Client: My target is a tetratricopeptide repeat protein from Campylobacter, and my binder is a nanobody.

Target sequence: MDAKLYLNKAVMQLSRGLEEGGVQSLKDALKSDGDEASKVQASVILGEYFVMKGEFSQARRHLEAVAENASELEEEYDDLLNDEIYKADLLLDMIDRFGFLAK

Starting nanobody: AVQLQASGGGFVQPGGSLRLSCAASGFTFLLRHMGWFRQAPGKEREFVSYISKSGVGTYYADSVKGRFTISRDNSKNTVYLQMNSLRAEDTATYYCAKDKPGLAITSPEDVEYWGQGTQVTVSS

Computed backbone of the complex, before any changes:
């Protein structure tokens, strides 16, 4: 199944408060073939999720993959993913500042 | 009820310009990604442009890059499409689109709600 289909499913599930299903669909998007832009969006949403859960190590892994690849994403996708890149940078700064709160 | 009211279409010569507007109501506009699609007679609806809720995420179909500019004014709940250097192949009905929350809009499956279209006709 394509990454975009999994991402769309995840967003629908999360909008209904279906945490377990939504998180699993995000993970499935990352494992699937295809659309890298959808995978970036899924990574950032997972990063947000793990920040909210206090799982900063897991959050950092997903967010760093996006932030460290920002130049390549901008080259391939122009400004499409700028919100995602900005959010990844913001959340990483927050993890760096408040990482001592980790569970 | 969600409403997306597109306007600003019309008849224009090749090389001309038009500015489309889409007034939004029935949802929190500043929290939603917005986009433009178009549909020519006998063709499927195709992506034209995207703008994120913050305005820093933008994207354009290859066929319109450098000619079209998307923008938004959150104080007026309005998204715009400035269309320059218009060509006959830009003739279509243009539709404003609202995101499924959290999805960048690059294809029809990313859209939760479609507005009514406005006609753009480019002819000599």
């Amino acid at each position: 199944m394509d990454a975009k289909l999994y991402l769309n499913k995840a967003v629908m599930q999360l909008s209904r408060g279906l945490e377990e299903g939504g998180v699993q669909s995000l993970k499935d998007a990352l494992k699937s073939d295809g659309d890298e832009a959808s995978k970036v969006q899924a990574s950032v949403i997972l990063g947000e999720y793990f920040v909210m859960k206090g799982e900063f190590s897991q959050a950092r892994r997903h967010l760093e993959a996006v932030a460290e690849n920002a130049s390549e994403l901008e080259e391939e996708y122009d400004d499409l993913l700028n919100d995602e890149i900005y959010k990844a940078d913001l959340l990483l700064d927050m993890i760096d500042r408040f990482g001592f709160l980790a569970k | 009820a969600v409403q997306l009211q597109a306007s600003g279409g019309g008849f224009v010569q090749p090389g001309g310009s038009l500015r489309l507007s889409c007034a939004a109501s029935g949802f929190t506009f500043l929290l939603r990604h917005m986009g433009w699609f178009r549909q020519a007679p006998g063709k499927e609806r195709e992506f034209v442009s995207y703008i994120s809720k913050s305005g820093v995420g933008t994207y354009y179909a290859d066929s319109v890059k450098g000619r079209f500019t998307i923008s938004r004014d959150n104080s007026k709940n309005t998204v715009y499409l400035q269309m320059n250097s218009l060509r006959a192949e830009d003739t279509a009905t243009y539709y404003c689109a609202k995101d499924k929350p959290g999805l960048a809009i690059t294809s029809p499956e990313d859209v939760e709600y479609w507005g009514q279209g406005t006609q753009v006709t480019v002819s000599s």

Where is the site?

Consultant: It is mostly helical, taking in target Lys4, Leu7, Asn8, Val11, Gln41 and much of the stretch from Tyr77 to Tyr86. Numbering is sequential along each chain, not by an antibody scheme. Every structure and outcome we discuss is computed, not measured. Each candidate edits the best nanobody so far, the reference, and is compared with it.

Client: What does p.Thr58Ile do? In CDR2, the backbone of Thr58 hydrogen-bonds to that of target Asp79 and Leu80.

Consultant: It is predicted to strengthen binding and enters the reference. Ile58 makes the same backbone bonds, so the contacts do not explain the gain.

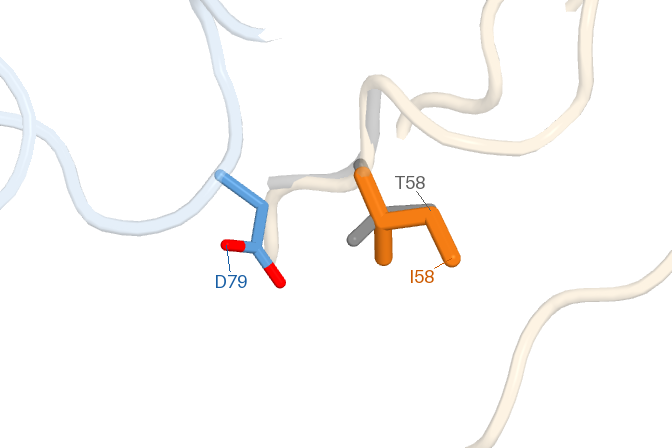
The p.Thr58Ile edit, with the old side chain gray, the new one orange and target Asp79 blue. Here and below, any dashes link polar atoms that lie close in one sampled model; only those that persist from model to model count as bonds in the text.

Client: And p.Tyr50Leu, where the CDR2 tyrosine rests against target Leu80?

Consultant: Predicted affinity is far lower, so Tyr50 stays. The candidate cannot be placed reliably; perhaps leucine lacks the ring's reach and broad face.

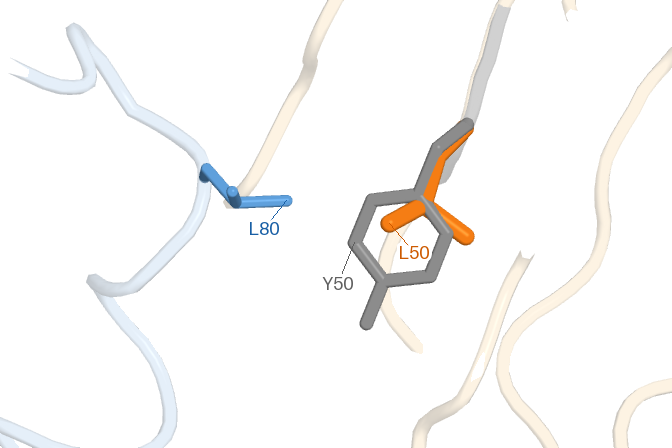
The p.Tyr50Leu variant laid onto the reference pose, beside target Leu80.

Client: In CDR3, Pro101 only grazes target Val11. What about p.Pro101Phe?

Consultant: This candidate is superior by the score and becomes the reference. Phe101 lies against target Val11 and Ser15, although binder Ser52 loses its packing against target Asp83. The larger ring probably covers helix surface that proline hardly reaches.

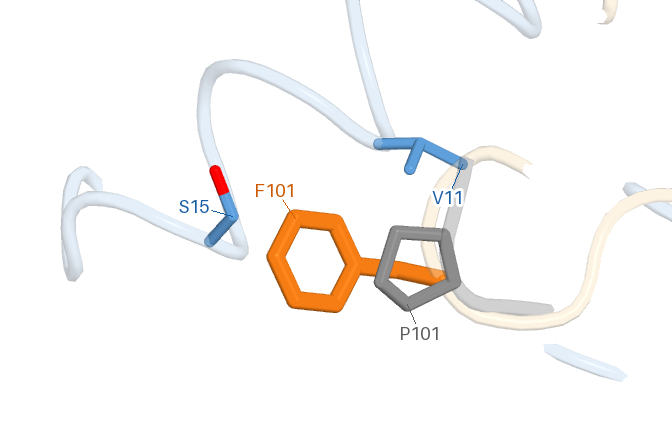
The p.Pro101Phe edit with target Val11 and Ser15.

Client: Suppose p.Ser52Lys comes with p.Tyr59Phe. In CDR2, Ser52 hydrogen-bonds to target Asp83, while Tyr59 lies across target Tyr77, Asp78 and Leu80.

Consultant: The pair is strongly disfavored by the calculation, and neither is kept. No dependable pose emerges. Lysine may be too long here despite its complementary charge, but the two effects cannot be separated.

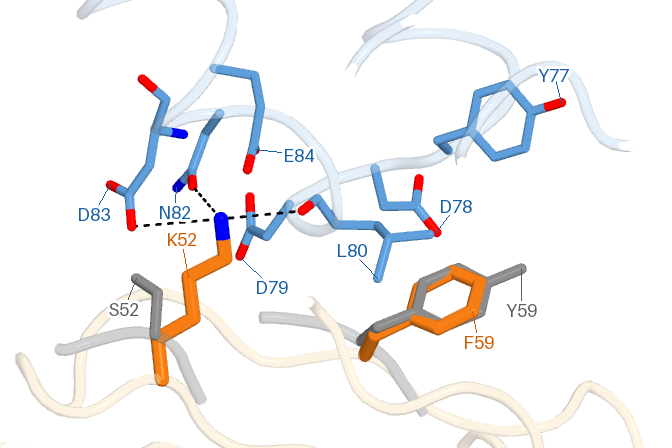
The p.Ser52Lys and p.Tyr59Phe edits, with target residues including Tyr77, Leu80 and Asp83.

Client: How does p.Ala104Gly fare? This CDR3 alanine has a backbone hydrogen bond to target Gln41.

Consultant: By the model, the candidate is far less likely to bind, so alanine remains. Its placement is uncertain. Glycine could make the same bond, which suggests that the methyl group helps by filling space or restraining the loop.

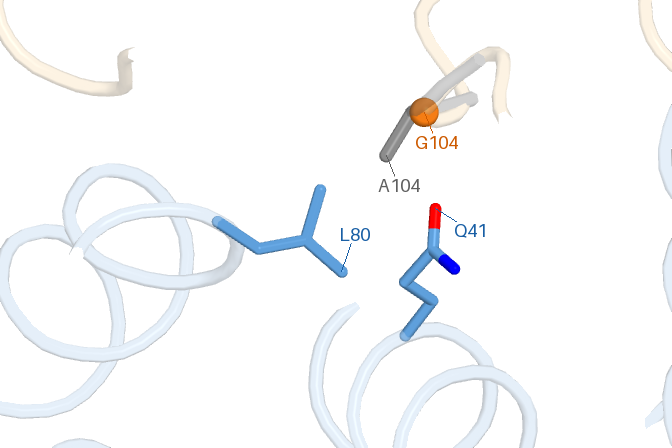
The p.Ala104Gly variant overlaid on the reference pose, with target Gln41 and Leu80.

Client: Gly57 in CDR2 makes a backbone hydrogen bond to target Asp83. What happens with p.Gly57Arg?

Consultant: It is predicted to weaken binding greatly and is dropped. There is no trustworthy complex to inspect. The nearby target residues are largely acidic, but so close a backbone approach may leave no room for arginine.

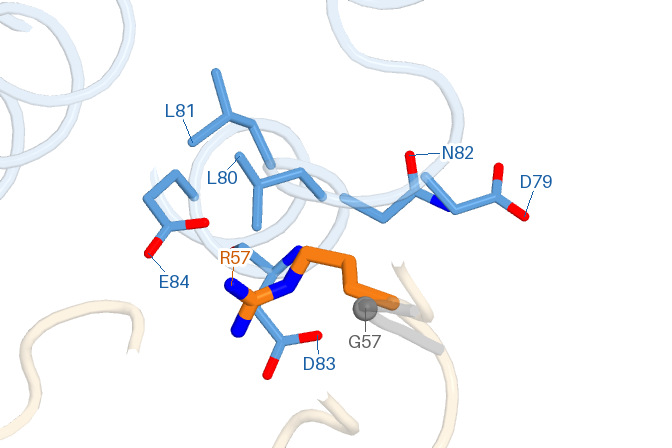
The p.Gly57Arg variant on the reference pose, beside target Asp79 through Glu84.

Client: What about p.Val56Arg with p.Gly57Asn? Alongside the glycine's bond to target Asp83, binder Val56 touches target Tyr86 and has a backbone bond to target Asn82.

Consultant: This candidate is far inferior by the score, leaving the reference unchanged. Its pose is unresolved. Replacing glycine may be enough to explain that, though arginine could contribute.

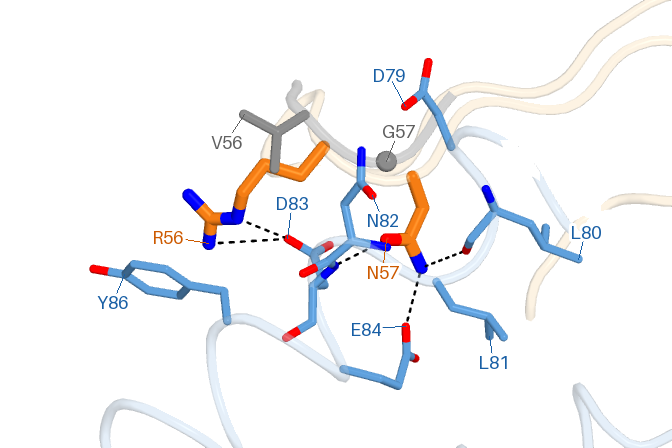
The p.Val56Arg and p.Gly57Asn edits, with target residues including Asn82, Asp83 and Tyr86.

Client: And p.Ser54Thr with p.Val56Ile? In CDR2, Ser54 hydrogen-bonds to target Asp83, and Val56 has those contacts with target Asn82 and Tyr86.

Consultant: Predicted affinity is higher, and both edits join the reference. Those contacts persist, while Thr54 adds packing against target Asp83, and Ile56 against target Asn82 and Asp83. Elsewhere, binder Asp110 loses a hydrogen bond to target Asn8. One extra carbon apiece plausibly improves the fit while preserving the chemistry, but neither edit can be credited alone.

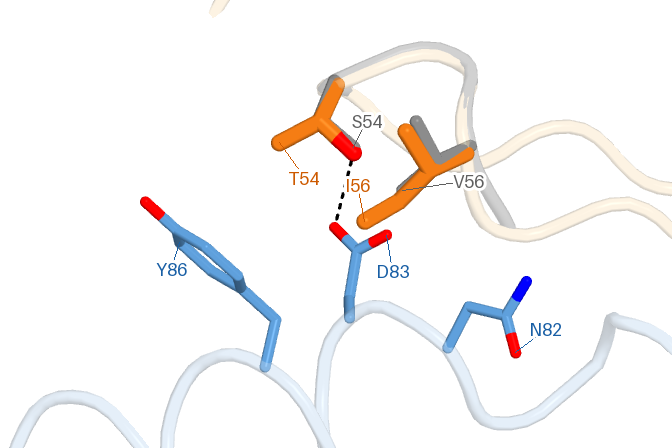
The p.Ser54Thr and p.Val56Ile edits with target Asn82, Asp83 and Tyr86.

Client: Consider p.Gly57Leu with p.Thr106Leu. The glycine bonds to target Asp83; Thr106, in CDR3, hydrogen-bonds to target Lys4 and touches target Leu80.

Consultant: The calculation heavily disfavors the pair, so both are discarded. No convincing arrangement appears. Crowding at binder position 57 is plausible, and losing the threonine hydroxyl may add to the cost.

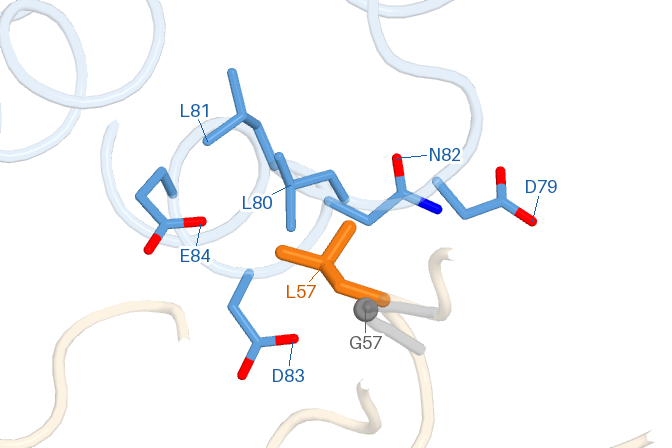
The p.Gly57Leu edit laid onto the reference pose, near target Asp79 through Glu84.

Client: What of p.Gly57Gln alone, at that same backbone contact with target Asp83?

Consultant: Predicted affinity is much lower, and Gly57 stays. The nanobody has no reliable position. Charged, polar and nonpolar replacements all appear in poorly ranked candidates, suggesting a need for glycine's small size or unusual backbone angles.

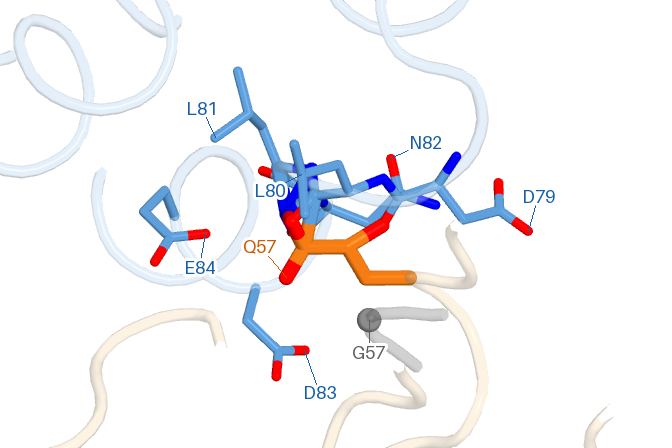
The p.Gly57Gln edit with target Asp79 through Glu84.

Client: Glu109 in CDR3 leans against target Lys4. Does p.Glu109Tyr matter?

Consultant: The candidate is about level by the score, so the reference stands. Tyr109 touches target Leu5 instead, and binder Ser107 loses a hydrogen bond to target Lys4. These changes may offset each other, or simply matter little.

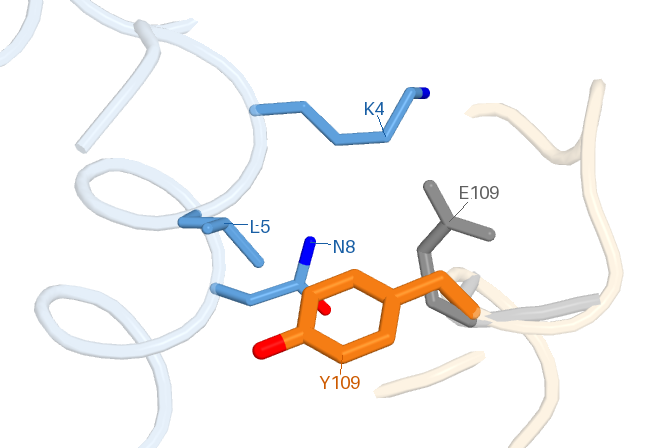
The p.Glu109Tyr edit with target Lys4, Leu5 and Asn8.

Client: And p.Ser52Glu? In the current reference, this serine both hydrogen-bonds to target Asp83 and nestles against it.

Consultant: The edit is predicted to weaken binding sharply and is set aside. The model settles on no clear pose. Glutamate may repel the aspartate, but given the earlier lysine-containing pair, limited space could be the shared problem.

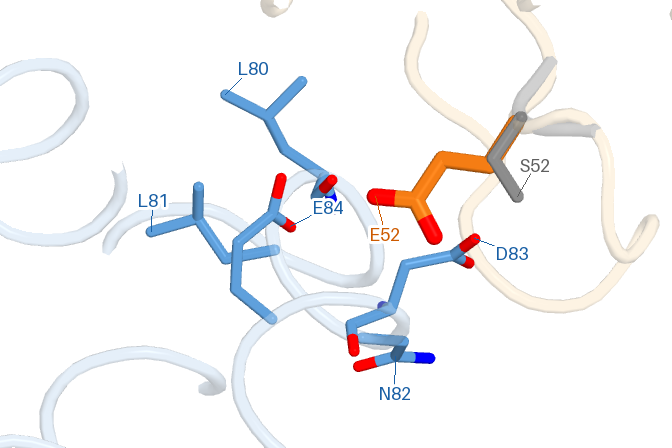
The p.Ser52Glu variant superimposed on the reference pose, with target Leu80 through Glu84.

Client: Leu103 in CDR3 sits against target Leu7, Asn8 and Val11. What does p.Leu103Gln do?

Consultant: The candidate is less likely to bind, by the model, so leucine stays. Gln103 hydrogen-bonds to target Asn8 but gives up the packing, and binder Ser107 loses its bond to target Lys4. A polar contact apparently cannot replace nonpolar coverage of this patch.

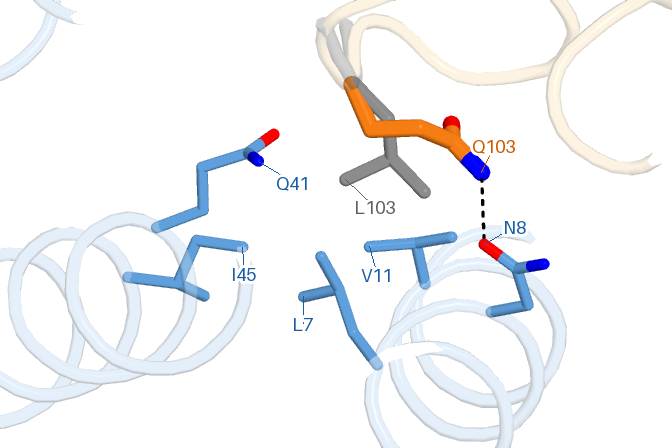
The p.Leu103Gln edit with target Leu7, Asn8, Val11, Gln41 and Ile45.

Client: What if p.Leu103Asn accompanies p.Glu109Tyr, replacing that same leucine and the glutamate beside target Lys4?

Consultant: The combination is inferior by the score and is not adopted. Asn103 touches target Leu7 and Val11 and hydrogen-bonds to target Asn8, to which binder Tyr109 makes a backbone bond. Binder Ser107 now touches target Lys4 without hydrogen-bonding. Since p.Glu109Tyr alone is roughly neutral, the likelier cause is polar asparagine against nonpolar side chains.

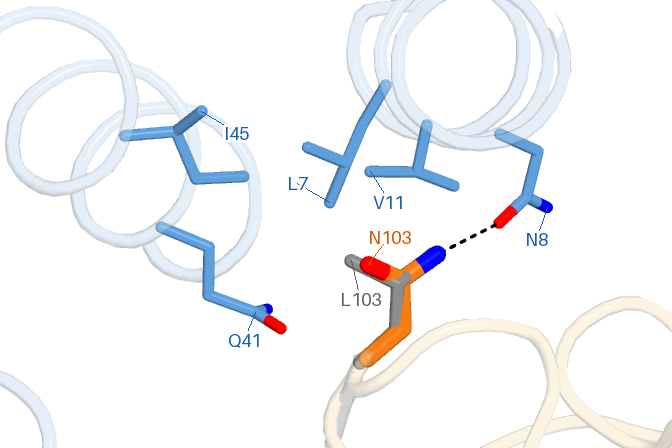
The p.Leu103Asn edit with target Leu7, Asn8, Val11, Gln41 and Ile45.

Client: How about p.Tyr50Phe with p.Tyr59Ser? Both tyrosines touch target Leu80, and Tyr59 also reaches target Tyr77 and Asp78.

Consultant: Predicted affinity is lower, so both tyrosines remain. Phe50 and Ser59 still meet target Leu80, but the serine misses the other two residues. Binder Lys53 comes near the like-charged target Lys87, while binder Glu109 gains a salt bridge to target Lys4. Losing the ring at binder position 59 may be the main cost, though no candidate isolates it.

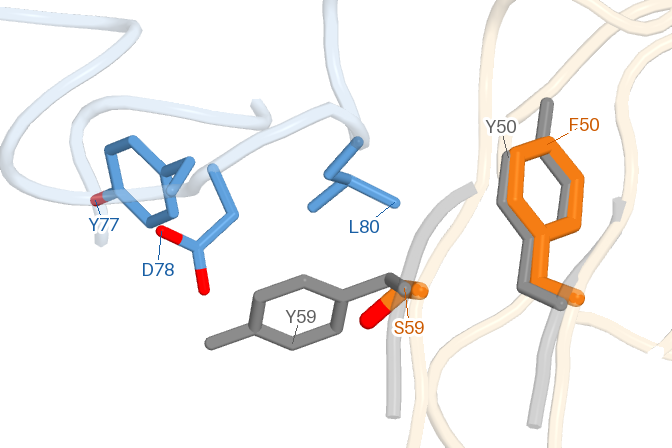
The p.Tyr50Phe and p.Tyr59Ser edits with target Tyr77, Asp78 and Leu80.

Client: And p.Phe101Lys? In the reference, the phenylalanine rests on target Ser15.

Consultant: It is disfavored by the calculation, and Phe101 is retained. Lys101 only brushes target Val11, and binder Ser107 loses its bond to target Lys4. Like proline, lysine probably covers this surface less well than an aromatic ring.

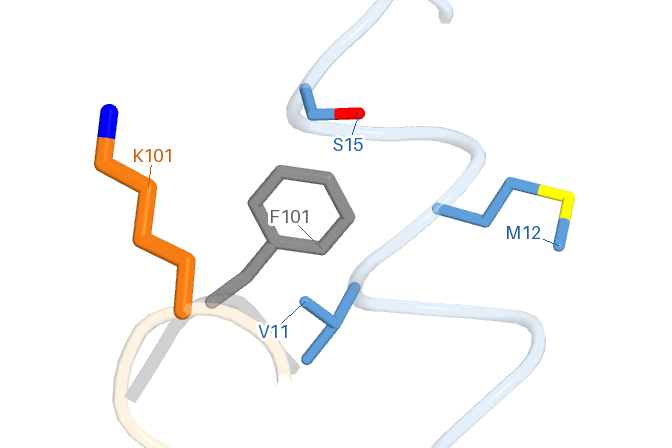
The p.Phe101Lys edit with target Val11, Met12 and Ser15.

Client: Which design ranks highest overall?

Consultant: The one carrying p.Ser54Thr, p.Val56Ile, p.Thr58Ile and p.Pro101Phe. It is far superior to the start by the score, and its interface is predicted with confidence.

Final sequence: AVQLQASGGGFVQPGGSLRLSCAASGFTFLLRHMGWFRQAPGKEREFVSYISKTGIGIYYADSVKGRFTISRDNSKNTVYLQMNSLRAEDTATYYCAKDKFGLAITSPEDVEYWGQGTQVTVSS

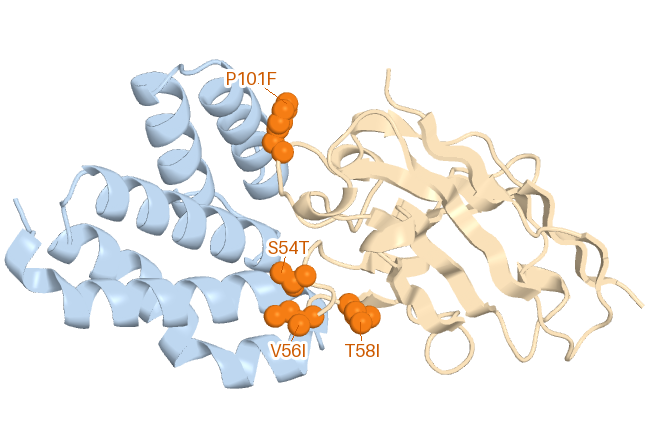
The final complex, with the target pale blue, the binder pale orange and side chains that differ from the start as orange spheres.

Client: So what does this target want from a binder?

Consultant: The predictions favor a CDR2 fitted closely along target Tyr77 to Tyr86, with backbone bonds from binder positions 56 to 58. That means glycine at 57, small hydroxyl-bearing Ser52 and Thr54 facing target Asp83, isoleucines at 56 and 58, and aromatic rings at 50 and 59 around target Leu80. The preferences at 54, 56 and 59 rest on paired edits.

In CDR3, they favor aromatic Phe101 near target Ser15, nonpolar Leu103 against target Leu7 and Val11, and alanine over glycine at 104. Binder Lys65 and Asp110 form modelled salt bridges to target Asp78 and Lys4 respectively, though no edit tests them, and binder position 109 tolerates tyrosine.

The predictions argue against replacing the binder's Gly57, placing long charged side chains at 52, swapping the ring at 50 for leucine, or trading nonpolar packing at 101 and 103 for polar groups.